# A nanobody against Roseibium acylphosphatase: reading the interface

Small side chains give a binder little to grip. This site on acylphosphatase from Roseibium, where two helices met strand ends and loops, was rich in glycine, alanine and serine, with a few larger hydrophobic and charged residues among them. The chemical problem was to cover such a surface closely without crowding it or burying unpaired polar groups.

The target, possibly one domain of the protein: MAEERAVHIMVMGRVQGVGYRKWLAKRASSLGLSGWARNLSDGAVEAVLSGPSATVKALLIAAREGPPNALVQEVKVIDEVPLVYGSFEVRETV

The starting nanobody: DVQLQESGGGLVQAGGSLRLSCAASGSISSFDNMGWWRQAPGKEREFVARITKDGSIVLADSVKGRFTISIDSAENTLALQMNRLKPEDTAVYYCFAADWDGYWGQGTQVTVSS

Structure prediction before any mutation:
């Protein structure tokens, strides 16, 4: 079993204005994961998910569904990044 | 449905120790990871410690060298030994466990007086 990982992801589709960042933060927090999520000006949601590898995988699977009003077309893992700890944050749009 | 119940919190002088326990209604060995988070007044809930199914342990930098996390499979409990407590350790401490879902206890108050 792989240990800890942090992944940098991009979520594409109809994912802004539907509560996606807050939904992702709530789910991540309930799973004991750290990281952050933010909206990008091009319409995507960018996030970092950090914690036990199996739990990060569970959130990645859930992220493909998103909240009820979202239409997620892709969850792309861009890169592995350094581990982050602490509460999961919703960050400002950039 | 998994129920988690913390115990062992209380009031302690700075420099003192407390041991928190977390009892689970289901088998503790079935989770991918278990751990402790805490929430101080006016702050976000923050990570304290976790132990994964393979025995790997991660501690927050603020508690390394002072806190120890362990599992007692025979008692079906998770423990957090907290030594050399500081006023900034004052918080509600939550037990958590995760598989595909996350489960949280009700929390136990730890108050460290100066």
């Amino acid at each position: 079993m792989a240990e800890e990982r942090a992944v940098h992801i991009m979520v594409m589709g109809r994912v802004q204005g539907v509560g996606y960042r807050k939904w992702l933060a709530k789910r991540a927090s309930s799973l004991g994961l750290s990281g952050w999520a933010r909206n990008l000006s091009d319409g995507a949601v960018e996030a970092v998910l950090s914690g036990p590898s199996a739990t990060v995988k569970a959130l990645l699977i859930a992220a493909r569904e998103g909240p009820p009003n979202a239409l997620v077309q892709e969850v792309k893992v861009i890169d592995e990044v350094p581990l982050v700890y602490g509460s999961f944050e919703v960050r400002e749009t950039v | 449905d998994v129920q988690l119940q913390e115990s062992g919190g209380g009031l302690v002088q700075a420099g003192g120790s407390l041991r928190l326990s977390c009892a689970a209604s289901g088998s503790i060995s079935s989770f991918d990871n278990m751990g402790w988070w805490r929430q101080a007044p006016g702050k976000e809930r923050e990570f304290v410690a976790r132990i994964t199914k393979d025995g790997s342990i991660v501690l927050a930098d603020s508690v390394k060298g002072r806190f120890t996390i362990s599992i007692d499979s025979a008692e079906n409990t998770l423990a957090l030994q907290m030594n050399r407590l500081k006023p900034e350790d004052t918080a509600v401490y939550y037990c958590f466990a995760a598989d595909w879902d996350g489960y949280w206890g009700q929390g136990t108050q730890v108050t460290v007086s100066s």

Numbering is sequential along each chain and follows no antibody scheme. All structures and binding changes here were computed, and none was measured at the bench.

In the starting model, the binder's CDR1 placed Asp32 against target Ala54 and Asn33 against Pro52 and Thr55. In CDR2, Arg50 formed a salt bridge with target Glu4 and, like Thr52, rested on Pro52, while Val58 lay against Glu4 and Tyr85. In CDR3, Phe96 covered target Gly32, and Trp100 met Ala58 and Ile61. The framework contributed Trp37 against target Gly32 and Gly86, Phe47 against Tyr85, and Trp104, hydrogen-bonded to the backbone of Ser30.

Each step changed the binder and was compared with the current lead, initially this starting design.

## The margins of the CDR loops

Step 1. The binder with p.Ile57Thr/p.Ala98Gly/p.Gly102Asp was predicted to be a much weaker hit than the current lead. Ile57 in CDR2 had made no lasting contact, while in CDR3 Ala98 had grazed target Leu31, and Gly102 both Ser30 and Leu31. The variant could not be placed reliably. Moving a glycine within CDR3 may have reshaped the loop, but the three changes could not be separated.

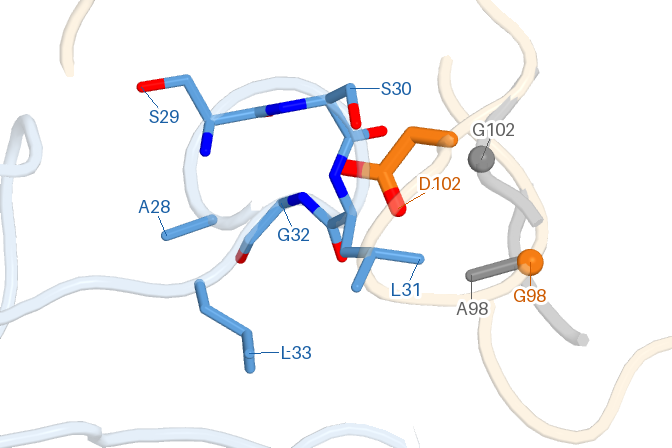
Binder changes p.Gly102Asp and p.Ala98Gly, overlaid on the earlier pose near target Ser30, Leu31 and Gly32, with old side chains gray, new ones orange and target residues blue. In every panel, a dashed line is a polar contact in that particular model; the description keeps to bonds found in a majority of the models.

Step 2. The model suggested that p.Asp32Glu/p.Val58Phe/p.Gly102Leu left affinity far lower than before. Asp32 had lain against target Ala54, Val58 against Glu4 and Tyr85, and Gly102 at the edge of Ser30 and Leu31. No convincing pose remained. All three replacements were larger, so crowding was plausible, though I could not assign it to one position.

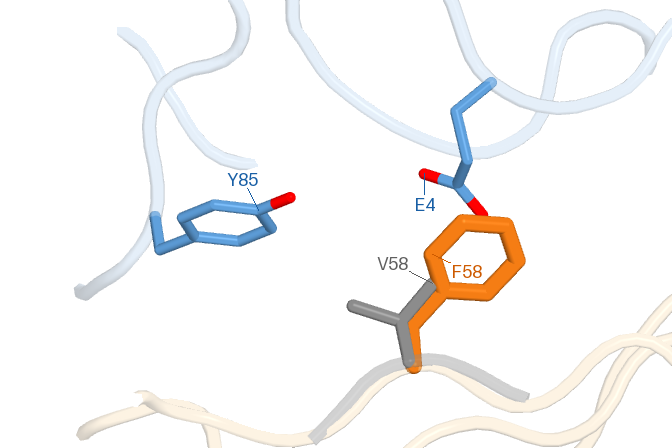
Binder change p.Val58Phe, overlaid on the earlier pose beside target Glu4 and Tyr85.

Step 3. With p.Ser56Ala applied, contact with the target was expected to weaken sharply. This CDR2 serine had no persistent target contact, yet removing its hydroxyl left the complex without a dependable pose. The contacts did not explain the result.

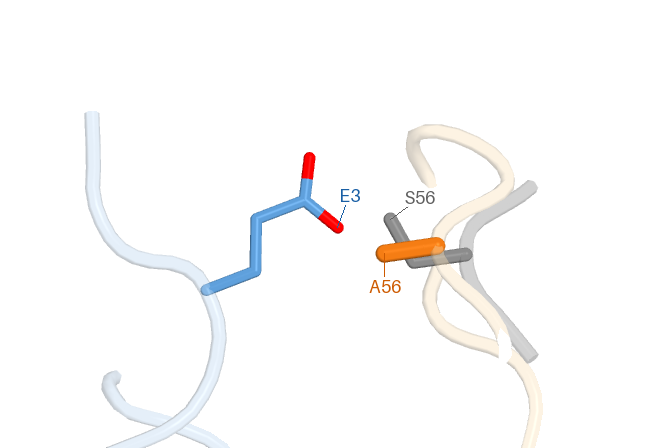
Binder change p.Ser56Ala, shown with target Glu3.

## The Ala58 helix and the Pro52 patch

Step 4. The binder with p.Trp100Phe was a stronger predicted hit and became the current lead. The CDR3 tryptophan had rested on target Ala58 and Ile61; phenylalanine kept only Ala58, and binder Thr52 also lost its packing on Pro52. Lost contacts hardly explained a gain. Perhaps the smaller ring, which has no polar NH to satisfy, sat more easily on this nonpolar helix face.

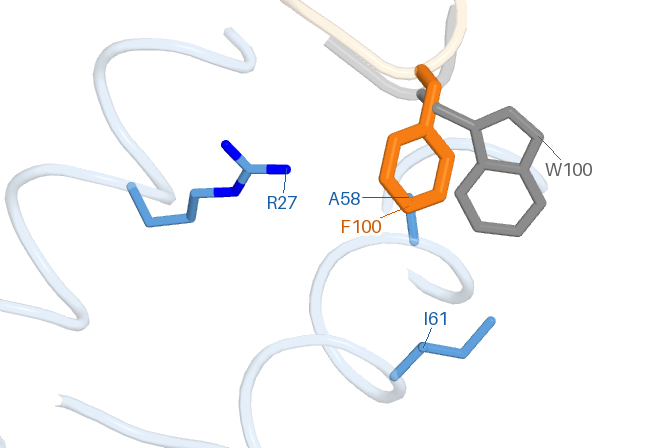
Binder change p.Trp100Phe, shown with target Arg27, Ala58 and Ile61.

Step 5. According to the model, p.Asn33Asp left affinity much lower than before. Asn33 in CDR1 had packed against target Pro52 and hydrogen-bonded to Thr55, whereas the aspartate variant found no reliable pose. The two side chains are nearly the same shape, so I suspected the cost of burying a negative charge against proline.

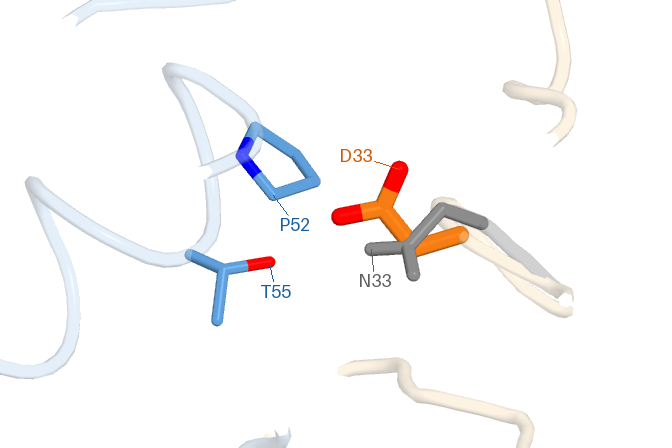
Binder change p.Asn33Asp, overlaid on the earlier pose beside target Pro52 and Thr55.

Step 6. When p.Thr52Phe was applied, contact with the target was predicted to strengthen, and this variant became the current lead. The CDR2 threonine had only brushed target Glu3, Glu4 and Pro52, but phenylalanine packed against Ala2, Glu4 and Pro52. Its ring probably filled space that threonine could not reach, and aromatic faces pair well with proline.

Binder Asp54 also lost its unfavorable proximity to target Glu3, which may have helped. The gain came despite the loss of hydrogen bonds from binder Asn33 to target Thr55 and from the backbone of binder Arg45 to target Ser87.

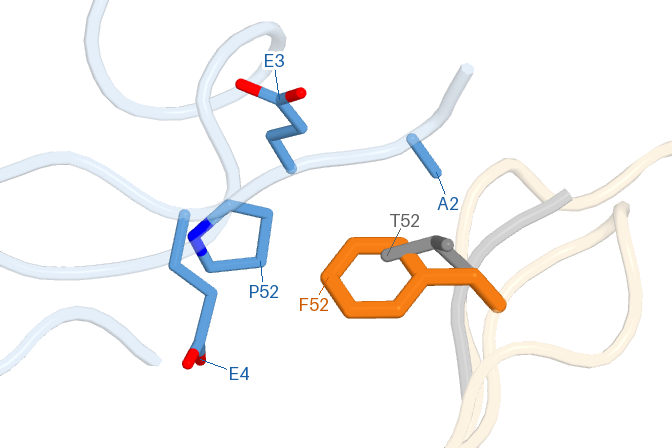
Binder change p.Thr52Phe, shown with target Ala2, Glu3, Glu4 and Pro52.

## The target's N-terminus and neighboring contacts

Step 7. The binder with p.Asp54Glu/p.Val58Ala/p.Phe96Leu was modelled as a far weaker hit than the current lead. Asp54 had hydrogen-bonded to the backbone of target Ala2, Val58 had touched Glu4 and Tyr85, and Phe96 had covered Leu31 and Gly32. The variant's placement was uncertain. Lengthening a hydrogen-bonding group while trimming two hydrophobic ones offered several possible causes.

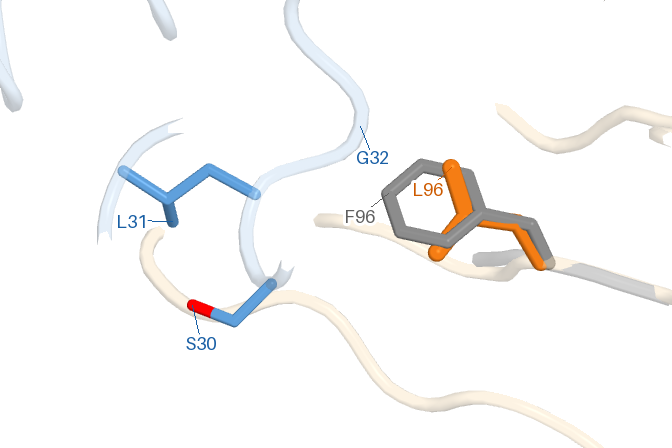
Binder change p.Phe96Leu, overlaid on the earlier pose beside target Ser30, Leu31 and Gly32.

Step 8. The model suggested that p.Asn33Leu/p.Phe52Val/p.Ser56Val left affinity greatly reduced. Asn33 and Phe52 had shared target Pro52, with the ring also reaching Ala2 and Glu4, while Ser56 had skimmed Ala2. No trustworthy pose emerged. Valine's short reach at position 52 was a reasonable suspect, but it was not tested alone.

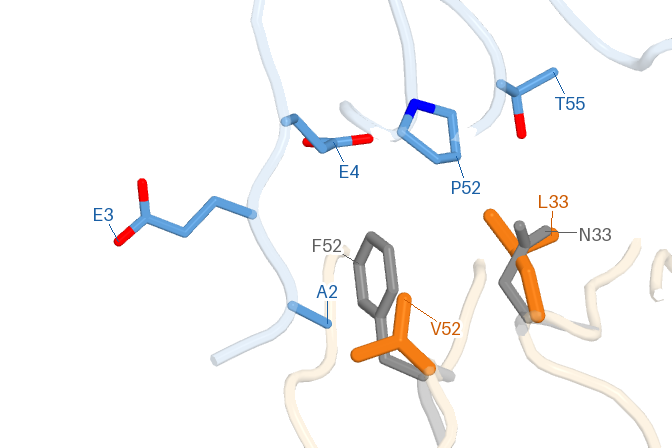
Binder changes p.Phe52Val and p.Asn33Leu, overlaid on the earlier pose near target Ala2, Glu4, Pro52 and Thr55.

Step 9. With p.Asp32Ser/p.Phe52Asn/p.Val58Asn, contact was expected to weaken severely. Asp32 by then only grazed target Pro52, Ala54 and Thr55, but Phe52 and Val58 had provided nonpolar cover from Ala2 and Glu4 to Pro52 and Tyr85. The variant had no settled pose, possibly because two polar amides could not replace that cover.

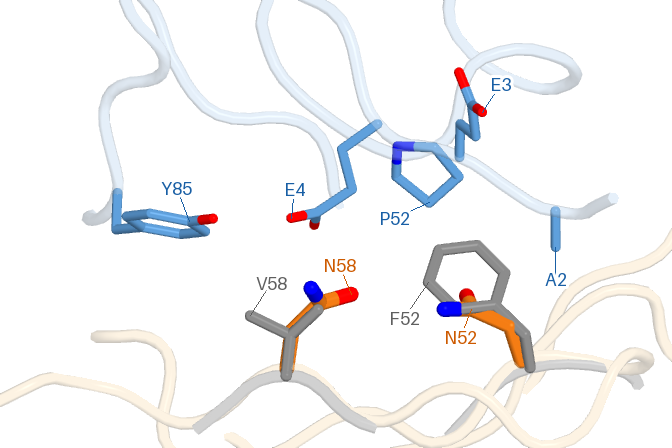
Binder changes p.Phe52Asn and p.Val58Asn, overlaid on the earlier pose near target Glu4, Pro52 and Tyr85.

## CDR1 and CDR3 along the two helices

Step 10. The binder with p.Asp101Glu was a much weaker predicted hit than the current lead. The CDR3 aspartate had made only glancing contact with target Leu31, and the glutamate variant could not be positioned with confidence. Charge was conserved, so the extra methylene may have disturbed the loop; the contacts themselves gave no explanation.

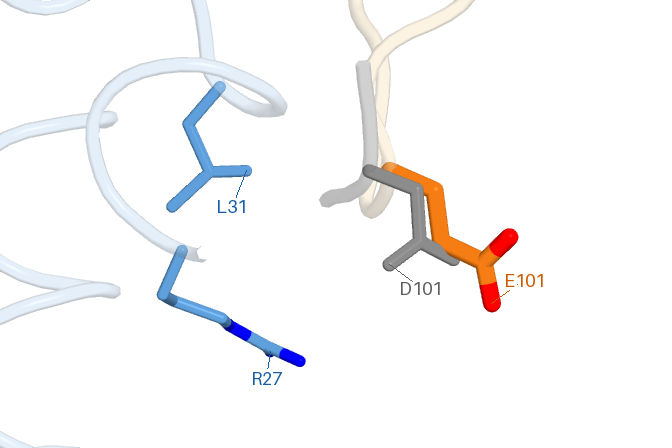
Binder change p.Asp101Glu, overlaid on the earlier pose near target Arg27 and Leu31.

Step 11. The model suggested that p.Asp32Glu, now on its own, left affinity lower than before. Aspartate had lightly touched target Pro52, Ala54 and Thr55, whereas glutamate held no consistent contact. With no positive partner among those residues, the longer acid presumably turned toward solvent.

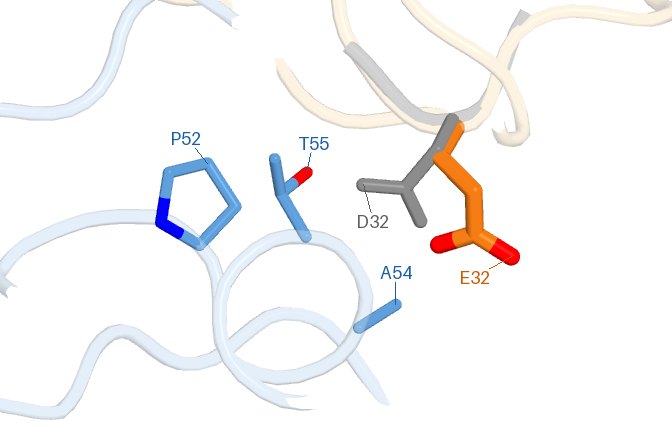
Binder change p.Asp32Glu, shown with target Pro52, Ala54 and Thr55.

Step 12. When p.Phe96Tyr was applied, contact was predicted to weaken drastically. Phenylalanine had lain on target Leu31 and Gly32, and the tyrosine variant had no credible pose. Glycine lets a ring approach the backbone closely, so I inferred a snug, nonpolar fit with neither room nor a partner for a hydroxyl.

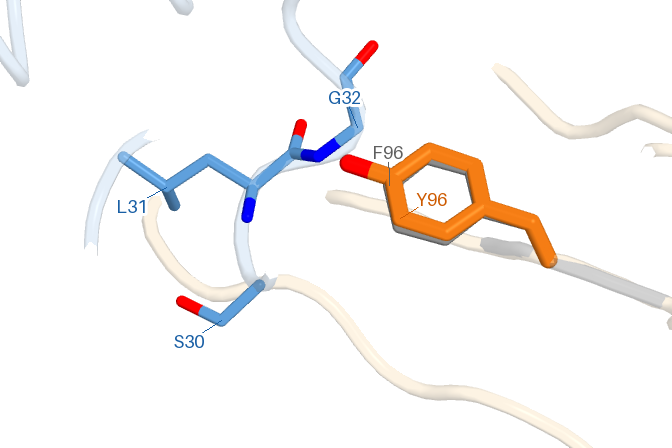
Binder change p.Phe96Tyr, overlaid on the earlier pose beside target Ser30, Leu31 and Gly32.

Step 13. The binder with p.Phe31Leu/p.Asn33His/p.Ser56Ala was predicted to be a far stronger hit and became the current lead. CDR1 position 31 made no sustained contact before or after. His33 packed on target Pro52 as asparagine had, and Ala56 gave up serine's faint touch on Ala2. The new contacts lay elsewhere: binder Asp32 settled against Ala54, and Phe100 against both Ala58 and Ile61.

This suggested better seating along that helix, but no single change could take the credit. Notably, p.Ser56Ala alone had sharply lowered predicted binding in step 3, so its effect apparently depended on the surrounding sequence.

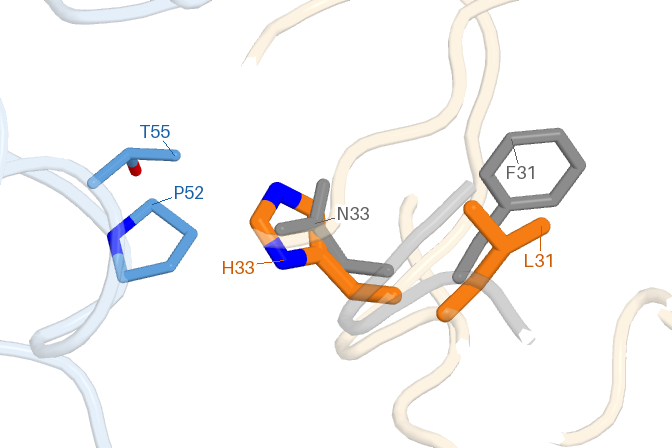
Binder changes p.Asn33His and p.Phe31Leu, shown with target Pro52 and Thr55.

## The surroundings of target Leu31 and Met1

Step 14. The model suggested that p.Asp54Phe/p.Asp101Tyr/p.Gly102Gln left affinity far below that of the current lead. The original residues had only skirted the target, Asp54 at Met1, Asp101 at Leu31, and Gly102 at Ser30 and Leu31. No reliable pose survived. The variant added bulk and removed two charges at once, leaving the cause unresolved.

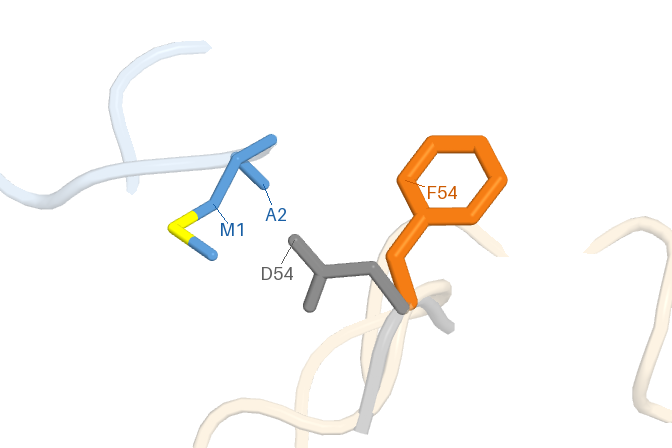
Binder change p.Asp54Phe, overlaid on the earlier pose near target Met1 and Ala2.

Step 15. With p.Gly102Ser applied, contact was expected to weaken greatly. Serine brushed target Ser30 and Leu31 just as glycine had, but the wider interface shifted. Binder Trp37 gained target Leu33, and Glu46 gained Gly86 and Ser87, while Asp32 lost Ala54, Glu44 lost Ser87 and Phe100 lost Ile61. CDR3 may have needed glycine's backbone freedom, which would also fit the earlier combinations carrying aspartate, leucine or glutamine here.

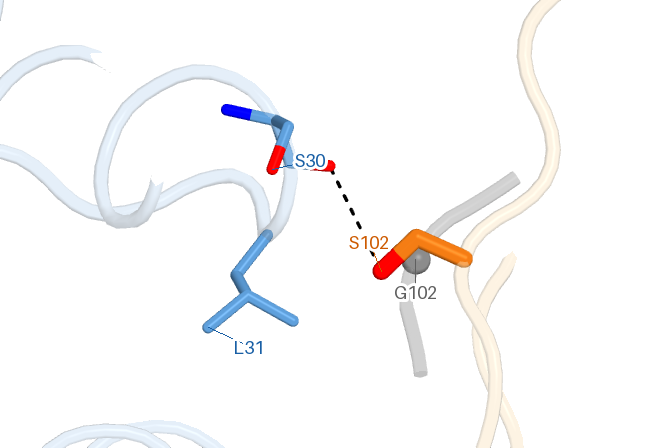
Binder change p.Gly102Ser, shown with target Ser30 and Leu31.

Step 16. The binder with p.Phe96Asn was computed to be a much weaker hit. Where the ring had packed on target Leu31 and Gly32, asparagine merely grazed them and Ser30. New hydrogen bonds joined binder His33 to Thr55, Arg50 to the Gly32 backbone and Trp104 to the Ser29 backbone, but the contacts with Ala54, Ser87 and Ile61 lost in step 15 disappeared again. The extra polar contacts apparently could not compensate for the lost packing.

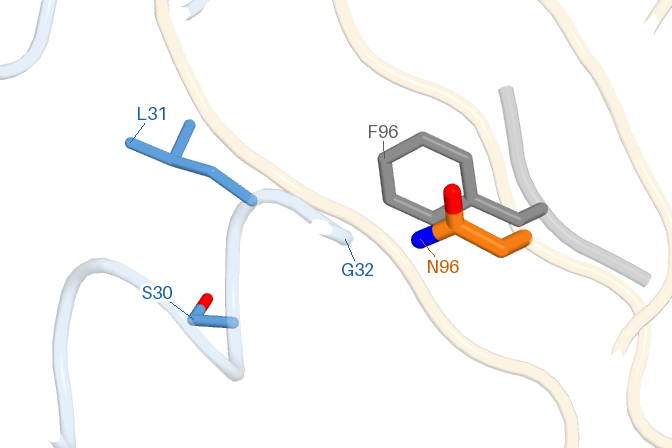
Binder change p.Phe96Asn, shown with target Ser30, Leu31 and Gly32.

Step 17. The model suggested that p.Asp54Gly left affinity far lower than before. Aspartate had scarcely reached target Met1, yet the glycine variant had no well-defined pose. So slight a contact could not explain this. The aspartate may have helped shape the CDR2 turn.

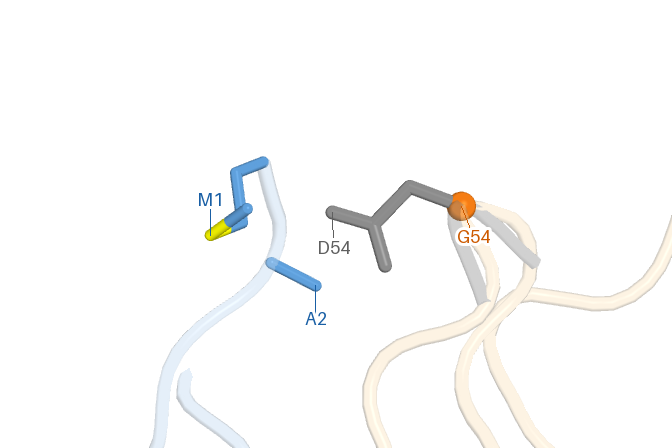
Binder change p.Asp54Gly, overlaid on the earlier pose near target Met1 and Ala2.

## The assembled interface

The best design came from step 13 and carried p.Phe31Leu/p.Asn33His/p.Thr52Phe/p.Ser56Ala/p.Trp100Phe. It was predicted to bind far better than the start, with a confidently modelled interface.

Its sequence: DVQLQESGGGLVQAGGSLRLSCAASGSISSLDHMGWWRQAPGKEREFVARIFKDGAIVLADSVKGRFTISIDSAENTLALQMNRLKPEDTAVYYCFAADFDGYWGQGTQVTVSS

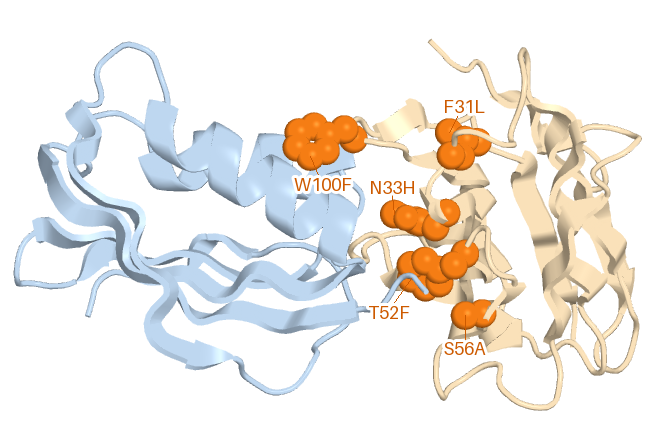
The whole final complex, with the target pale blue, the binder pale orange and side chains that differ from the start as orange spheres.

## What the target wants from a binder

The predictions favored close, nonpolar rings at three binder positions: Phe52 against target Glu4 and Pro52, Phe96 over Leu31 and Gly32, and Phe100 along Lys57, Ala58 and Ile61. Single changes supported phenylalanine over threonine at 52, over tyrosine or asparagine at 96, and over tryptophan at 100.

Around these rings, the favored design covered target Pro52 with His33 and Arg50, kept the Arg50 salt bridge to Glu4, and set short Asp32 against Ala54 and compact Val58 against Glu4 and Tyr85. Histidine at 33 and replacements for Val58 were only tried in combinations. The framework supplied Trp37 on target Gly32, Glu44 on Ser87, Phe47 on Tyr85 and the Trp104 hydrogen bond to the Ser30 backbone. Like Arg50, these were never varied, so their importance was inferred from the structure.

The predictions argued against a negative charge at binder position 33, longer acids at 32 or 101, and trading ring packing at 96 for hydrogen bonds. They also favored keeping binder Gly102 and Asp54, where changes carried large predicted costs even though both residues lay at the very edge of the interface.